# Binding a Greasy Sheet With Charged Edges: A Nanobody Against a Metallo-Beta-Lactamase Domain

## The site and the starting design

Some protein surfaces offer a binder plenty to hold and little to tell it exactly where to sit. The site here is one of them. Its middle is a patch of strands lined with greasy side chains: F18, F20, I23, Y25, L45 and I47. Around that patch lie a few polar or charged residues, among them D28, D49, T81 and R77. A binder has to cover the greasy part with matching side chains, yet also deal with the charges nearby, because a charge left without a partner or set against its own kind is costly.

The target is a metallo-beta-lactamase domain-containing protein from Mesangiospermae, the large group that holds most flowering plants. The sequence used may be one domain of a longer protein.

Target sequence: QVIPLPVWHGQGYRSLGFRFGDICYISDVSDIPDETYKLLEDCQLLILDALRPDRSSSTHFGLPRALEEVRKIKPKRTLFTG

The binder is a nanobody, a single antibody domain that meets its target mainly through three loops, CDR1, CDR2 and CDR3. Residues are numbered sequentially along each chain, not by an antibody scheme.

Starting nanobody: QVQLQESGGGLVQPGGSLRLSCAASGSIFLILKSGWYRQTPGNQRELVATIFGPGVKIYADSLKGRFTISRENAENTVYLQMNSLKPEDTAIYYCKYLVLLSLDRVDDYWGQGTQVTVSS

A model of the two together, with the target as the first chain:
């Protein structure tokens, strides 16, 4: 079963990540709504698209923001992709 | 390691249709996203369509409903049905897969490209 993970992709735009059991995949994200964190609980593997090494953009996380989210979500393992 | 096999390109008249296919083979734990991009000389590759998650489809705005992406999970194959083709659709079309190879390896793979030429 696949669970959609609502996220923001820039000002006023929405996008979706997906949870496949204990694996969460999030791309095209600028911010994560507070309610979405409930869907990320007990994530074993978090896959984030965040390969901008120095800054976030208006539509995407950069690596520093992605690391902040990893610390908040507390997955057992994280993989970064771009 | 993963290999992609693209097929279905060719020469077609304006108004015609083509169906591209792209099969992924190799050791894959989970396909996260697959899709199609196209490129004309002197330009960057542009998104055409992607499919991911439970089957969510995203299309470039410029296509205006003329193209349809689909997939066959049992064969790890993604398709692009291209209808009402126009000369400006002439490009090399590339498939792309983003895959989880193992619980600690994610990578993307590109096909070799297939030429689509729309001309009278």
């Amino acid at each position: 079963q696949v669970i959609p993970l609502p996220v923001w992709h820039g000002q006023g735009y929405r996008s979706l990540g997906f949870r496949f059991g204990d694996i969460c995949y999030i791309s095209d994200v600028s911010d994560i709504p507070d309610e979405t964190y409930k869907l990320l609980e007990d994530c074993q593997l978090l896959i984030l698209d965040a390969l901008r090494p120095d800054r976030s953009s208006s539509t995407h996380f950069g690596l520093p923001r992605a690391l902040e989210e990893v610390r908040k979500i507390k997955p057992k393992r994280t993989l970064f992709t771009g | 390691q993963v290999q992609l096999q693209e097929s279905g390109g060719g020469l077609v008249q304006p108004g015609g249709s083509l169906r591209l296919s792209c099969a992924a083979s190799g050791s894959i734990f989970l396909i996260l996203k697959s899709g199609w991009y196209r490129q004309t000389p002197g330009n960057q590759r542009e998104l055409v369509a992607t499919i991911f998650g439970p089957g969510v489809k995203i299309y470039a705005d410029s296509l205006k409903g003329r193209f349809t992406i689909s997939r066959e999970n049992a064969e790890n194959t993604v398709y692009l049905q291209m209808n009402s083709l126009k000369p400006e659709d002439t490009a090399i079309y590339y498939c792309k897969y983003l895959v989880l190879l193992s619980l600690d390896r994610v990578d993307d793979y590109w096909g070799q490209g297939t030429q689509v030429t729309v001309s009278s």

In the starting model, CDR1 places L30 on the target's F20 and L32 on Y25 and I47. CDR2 lays F52, P54 and V56 over F18, with P54 also reaching V2. CDR3 brings L98 to Y25, L100 to L45 and I47, and V106 to L79 and T81.

Every structure and every outcome below is computed, with the interface judged on predicted models; nothing has been measured. Each trial is compared with the parent sequence, meaning the best design so far.

## CDR3 and CDR2 against Y25 and F18

Trial 1 makes one substitution in CDR3, L98→K. Against the target, the L98→K variant is predicted to perform better than the parent sequence. The old leucine rests on the target's Y25 and nothing else. The new lysine keeps that contact, extends to D49 and T81, and forms a hydrogen bond with T81. A likely reason for the gain is that lysine joins a long greasy stem to a positive charge, which suits a spot between an aromatic ring and an acid. K98 is carried forward.

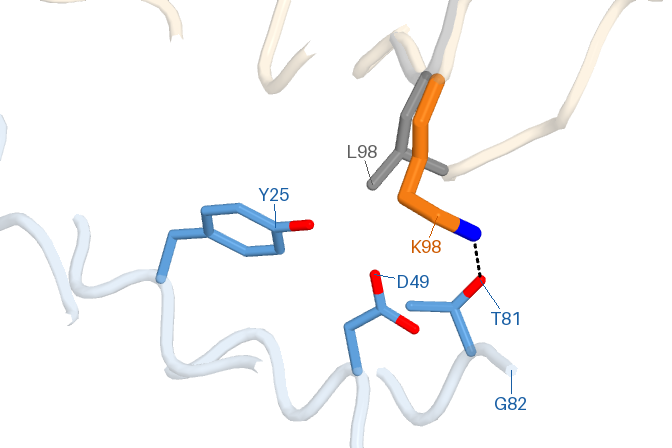
The L98→K substitution, with the old side chain in gray, the new one in orange and the target's Y25, D49, T81 and G82 in blue. The close-ups each come from a single predicted structure, whose polar contacts are dashed; the text follows the consensus of the predictions, so the two can differ.

Trial 2 turns to CDR2 with P54→L. Following this substitution, the target will be bound far worse than by the parent sequence, according to the prediction. In the parent, P54 sits against the target's V2, F18 and F20. With leucine there, the model finds no reliable placement, so there are no new contacts to compare. Leucine is greasy enough for these neighbors, so side chain character alone doesn't explain the result. The parent stays as it was.

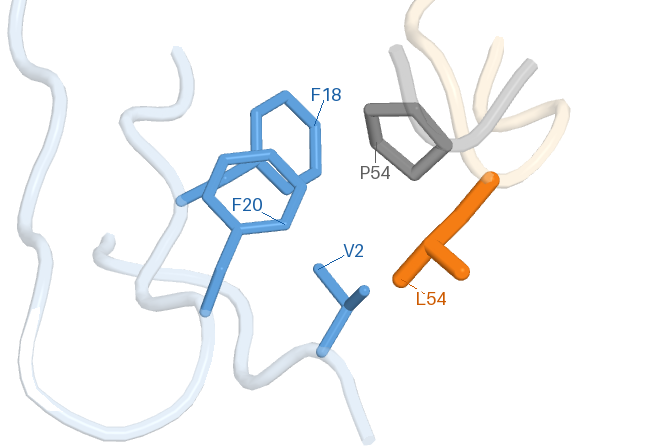
The P54→L substitution in CDR2, with the target's V2, F18 and F20.

Trial 3 combines K33→E in CDR1, P54→G in CDR2 and K98→L in CDR3. It seems that this variant binds the target far less strongly than the parent sequence, as modelled. In the parent, K33 forms a salt bridge with the target's D49, P54 covers V2, F18 and F20, and K98 spans Y25, D49 and T81. None of these positions has a trustworthy pose in the variant. Putting glutamate opposite D49 sets two negative charges near each other, which probably hurts, but the three changes arrive together and can't be told apart. None is kept.

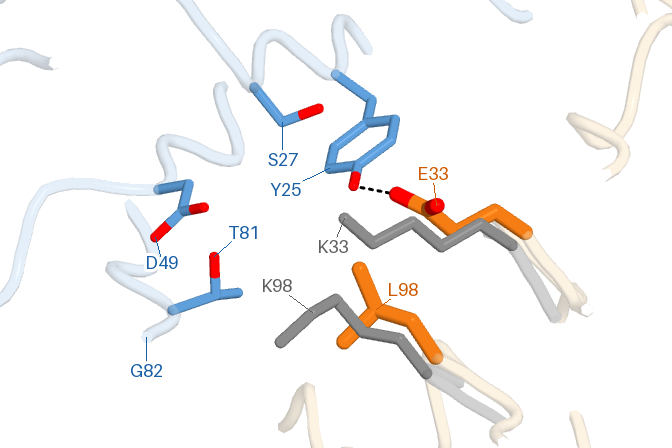
The K33→E and K98→L substitutions, with the target's Y25, S27, D49, T81 and G82.

## CDR3 near R77 and D49, and the tip of CDR2

Trial 4 lengthens an acidic side chain in CDR3, D104→E. With D104→E in place, the target is predicted to be engaged about as well as by the parent sequence. The aspartate only grazes the target's R77 and L79. The glutamate, one carbon longer, lies against R77 and pairs with it in a salt bridge. The new contact is chemically sensible, but it brings no clear predicted benefit on its own, perhaps because a charge pair at a surface must give up water to form. The parent keeps D104.

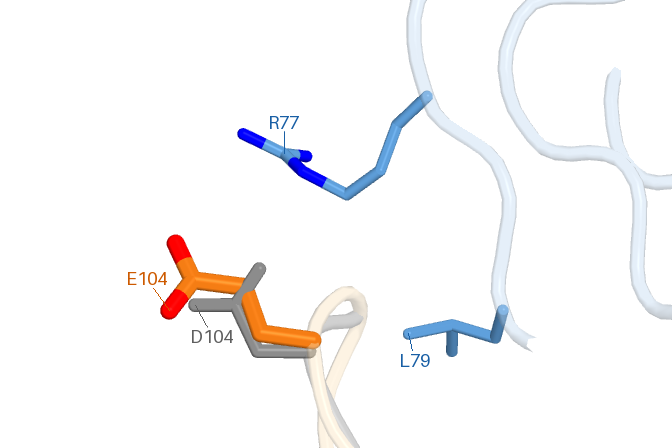
The D104→E substitution in CDR3, with the target's R77 and L79.

Trial 5 exchanges one positive side chain for another, K98→R. The K98→R variant is predicted to show far weaker binding than the parent sequence. Lysine at this position touches Y25, D49 and T81 and hydrogen-bonds to T81; the arginine version yields no dependable pose. Since both residues are positively charged, charge alone can't be what this position asks for. Arginine's bulkier end group may fit less well, though the contacts don't settle it. K98 remains.

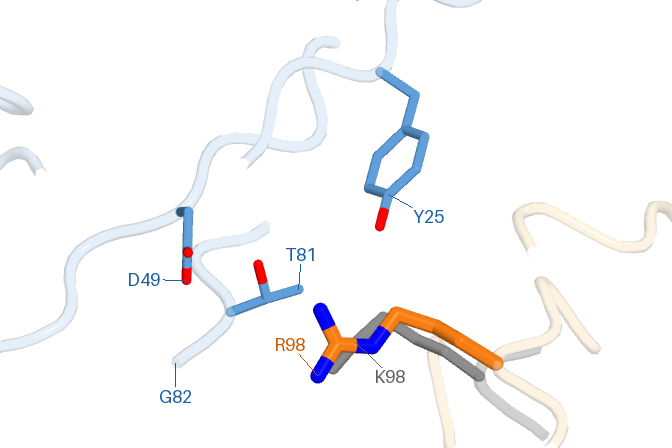
The K98→R substitution in CDR3, with the target's Y25, D49, T81 and G82.

Trial 6 makes three changes: G53→P in CDR2, and L103→M and D104→E in CDR3. With them, the predicted hold of the binder on the target tightens. G53 has no steady contact with the target, while P53 rests on F20. L103 only brushes its surroundings, while M103 settles against I23 and L45. E104 again pairs with R77. Because D104→E alone makes little difference in trial 4, the gain more likely comes from the other two changes or from the combination, but nothing here separates them. All three are carried forward, so the parent now has P53, M103 and E104 alongside K98.

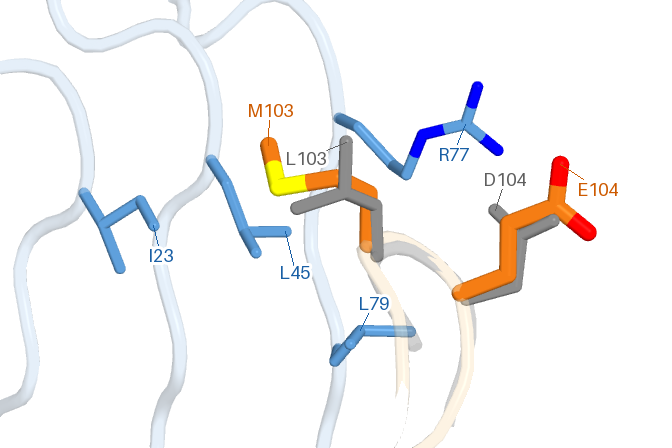
The L103→M and D104→E substitutions in CDR3, with the target's I23, L45, R77 and L79.

Trial 7 tests the neighboring CDR3 position with R105→H. Against the target, the R105→H variant is predicted to perform on par with the parent sequence. Both the arginine and the histidine make only slight contact with L79. A residue with so little to do at the interface can probably change without much effect, and the parent keeps R105.

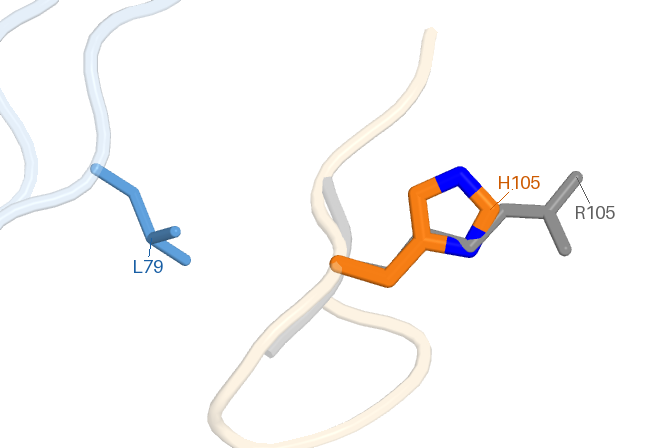
The R105→H substitution in CDR3, with the target's L79.

## The central leucines and their neighbors

Trial 8 places a charge in the middle of CDR1, L32→K. Following L32→K, the target will be bound far worse than by the parent sequence, the model suggests. L32 lies on the target's Y25 and I47, in the greasy heart of the site. The lysine variant has no reliable pose. The likely trouble is that a positive charge is poorly suited to such greasy surroundings. L32 stays.

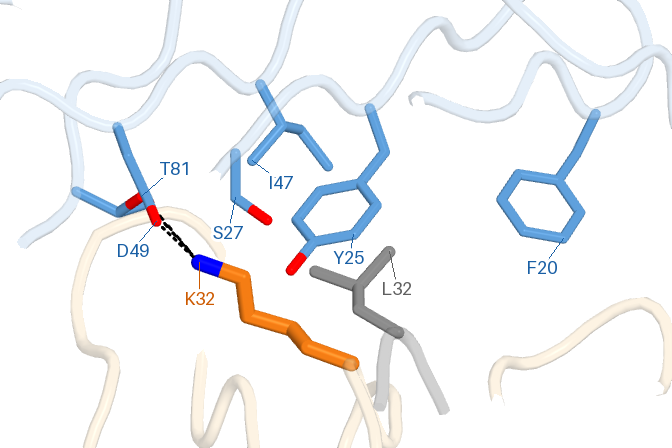
The L32→K substitution in CDR1, with the target's F20, Y25, S27, I47, D49 and T81.

Trial 9 alters both later loops, with F52→Y in CDR2 and K98→V and V106→S in CDR3. It seems that this variant binds the target far less strongly than the parent sequence, again by prediction. In the parent, F52 covers F18 and Y25, K98 now adds a salt bridge with D49 to its hydrogen bond with T81, and V106 sits on I47, L79 and T81. The variant leaves no confident placement for any of them. Valine can't replace lysine's charge, and serine offers less greasy surface than valine, so either loss could contribute; the trial can't say which matters most. The parent is unchanged.

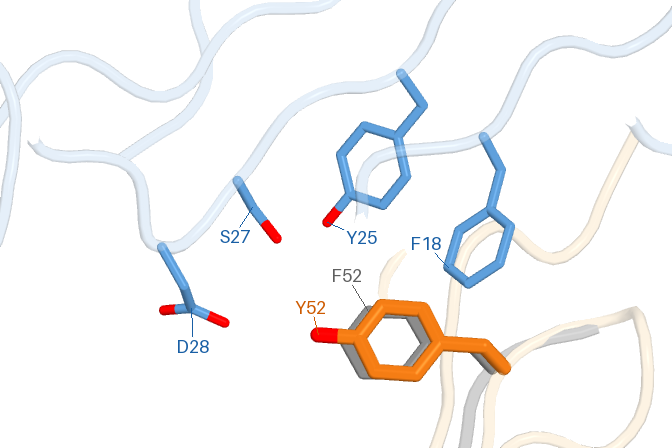
The F52→Y substitution in CDR2, with the target's F18, Y25, S27 and D28.

Trial 10 restores the original residue at one position, K98→L. With K98→L in place, the target is predicted to be engaged worse than by the parent sequence. This time the pose holds, so the contacts can be compared directly. Leucine still touches Y25, but the contacts with D49 and T81 disappear, along with the salt bridge and the hydrogen bond. The loss of those polar links is the simplest explanation, and it mirrors the gain in trial 1. K98 stays.

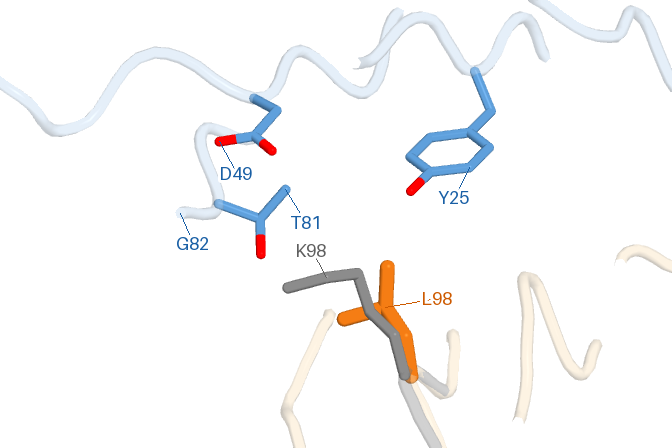
The K98→L substitution in CDR3, with the target's Y25, D49, T81 and G82.

Trial 11 changes side chains in all three loops: L32→I, P53→A and L100→G. This variant is expected to show far weaker binding than the parent sequence. L32 covers Y25 and I47, P53 rests on F20, and L100 reaches I23, L45 and I47. No dependable pose survives the changes. Glycine has no side chain to fill the space L100 occupies, which makes it a plausible culprit, but the trial doesn't isolate it. All three parent residues remain.

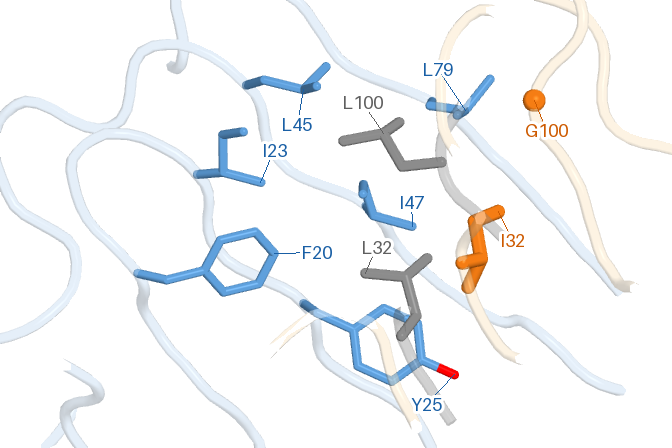
The L32→I and L100→G substitutions, with the target's F20, I23, Y25, L45, I47 and L79.

Trial 12 brings aromatic rings into CDR1, with L30→Y and L32→F, and shortens the CDR3 acid, E104→D. With these changes, the predicted hold of the binder on the target loosens greatly. In the parent, L30 sits on F20, L32 on Y25 and I47, and E104 pairs with R77; the variant has no trustworthy pose. Aspartate at 104 served about as well as glutamate in an earlier parent, so the larger rings in CDR1 are the likelier problem, though this remains an inference. The parent is kept.

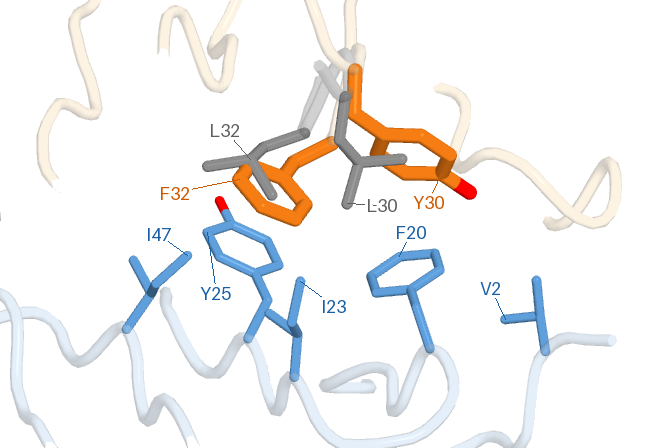
The L30→Y and L32→F substitutions in CDR1, with the target's V2, F20, I23, Y25 and I47.

## CDR1 and CDR2 around I23, F18 and D28

Trial 13 makes a single change in CDR1, F29→L. Against the target, the F29→L variant is predicted to perform on par with the parent sequence. The phenylalanine lies on I23, whereas the leucine makes no steady contact with the target. Losing that contact costs little in the prediction, which suggests that it contributes little. The parent keeps F29.

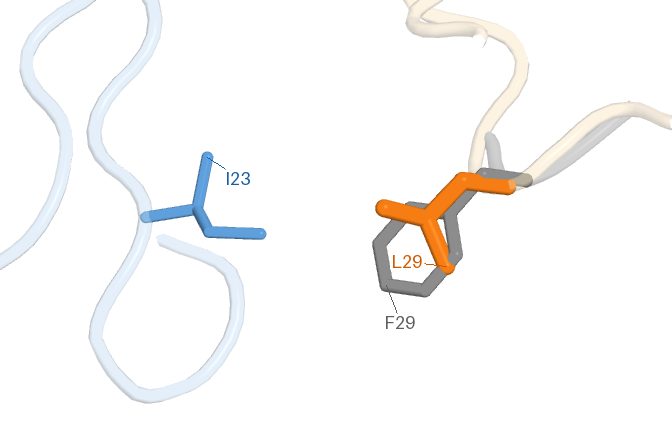
The F29→L substitution in CDR1, with the target's I23.

Trial 14 returns to CDR2 with P54→L, now beside P53 instead of G53. Following P54→L, the target will be bound better than by the parent sequence, by the model's estimate. P54 touches V2 and F18; L54 keeps both and adds P4, while the neighboring P53 gains F18. More greasy contact probably explains the improvement. The same substitution fares far worse in trial 2, so its effect seems to depend on the surrounding sequence. The stiffer proline at 53 may help, but residues 103 and 104 also differ between the two parents. L54 is carried forward.

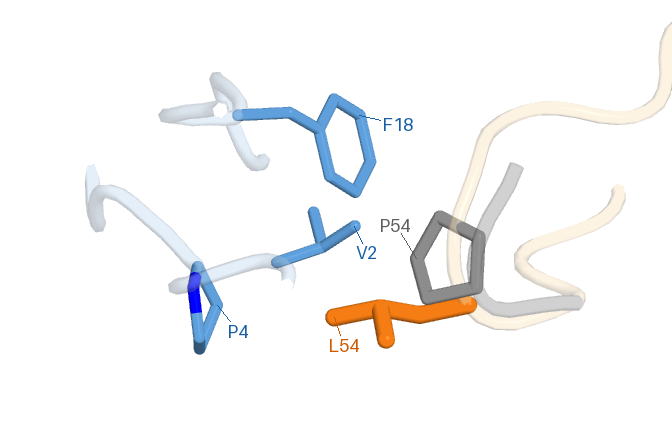
The P54→L substitution in CDR2, with the target's V2, P4 and F18.

Trial 15 puts an acid in CDR2, I58→E. It seems that the I58→E variant binds the target far less strongly than the parent sequence, as predicted. I58 makes only slight contact with the target's D28, and the glutamate version has no reliable pose. A negative charge close to an aspartate is likely to be repelled, so a position with little contact can still be sensitive. I58 stays.

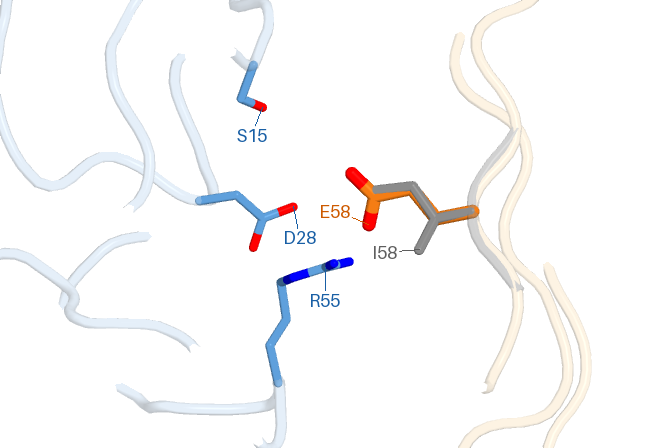
The I58→E variant laid onto the parent's pose, with the target's S15, D28 and R55.

Trial 16 changes F29→Y and L32→M in CDR1 and L100→W in CDR3. With all three in place, the target is predicted to be engaged far worse than by the parent sequence. F29 rests on I23, L32 on Y25 and I47, and L100 on I23, L45 and I47; none of the replacements has a confident placement. Tryptophan is much larger than leucine and may not fit among those neighbors, but the combined changes leave the cause open. The parent stands.

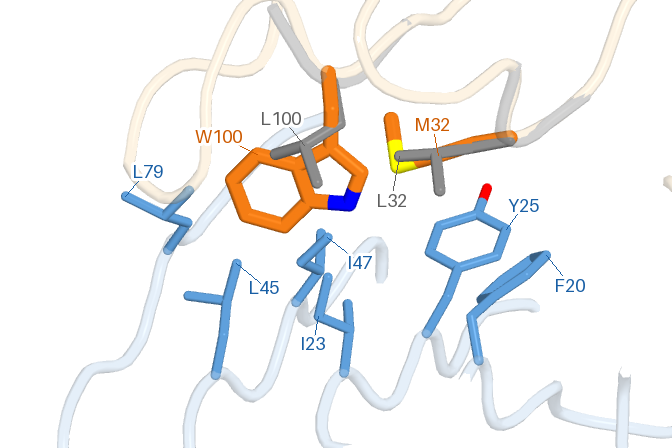
The L32→M and L100→W variant laid onto the parent's pose, with the target's F20, I23, Y25, L45, I47 and L79.

## The best design overall

The best design is the one from trial 14. It differs from the starting nanobody by G53→P, P54→L, L98→K, L103→M and D104→E, and it is predicted to bind far better than the start. The model of its interface is only moderately confident.

Final nanobody: QVQLQESGGGLVQPGGSLRLSCAASGSIFLILKSGWYRQTPGNQRELVATIFPLGVKIYADSLKGRFTISRENAENTVYLQMNSLKPEDTAIYYCKYKVLLSMERVDDYWGQGTQVTVSS

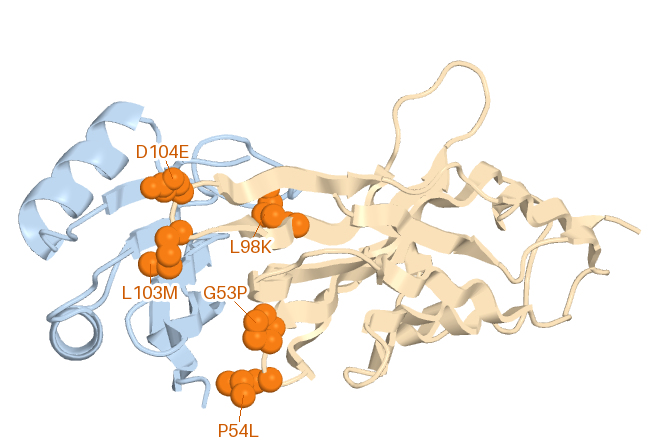
The whole final complex, with the target in pale blue, the binder in pale orange and the side chains that differ from the start shown as orange spheres.

## What this target wants from a binder

The predictions favor a greasy core with a few well-placed charges. At the center, L32 covers the target's Y25 and I47, and L100 covers I23, L45 and I47. Lysine at 32 fares far worse by itself. Isoleucine, phenylalanine and methionine at 32, and glycine and tryptophan at 100, appear only in combinations predicted to do far worse, so leucine is the safe choice at both positions, not a proven requirement.

In CDR2, greasy side chains at 52, 53, 54 and 56 suit F18 and its neighbors. L54 helps beside P53 in the later parent but not beside G53 in the earlier one, so these positions are best considered together.

Position 98 favors lysine, which can reach D49 and T81. Leucine loses those links, and arginine shows that positive charge isn't enough. K33 also pairs with D49, and keeping it positive looks prudent, though its reversal was tried only alongside other changes. E104 suits R77, but its salt bridge brings no clear gain alone. M103 is a reasonable partner for I23 and L45, with its own share of the benefit unresolved.

Positions 29 and 105 look more forgiving, at least toward leucine and histidine respectively. What to avoid is a positive charge in the greasy center, a negative one near D28, and any assumption that a substitution will behave the same way once its neighbors have changed.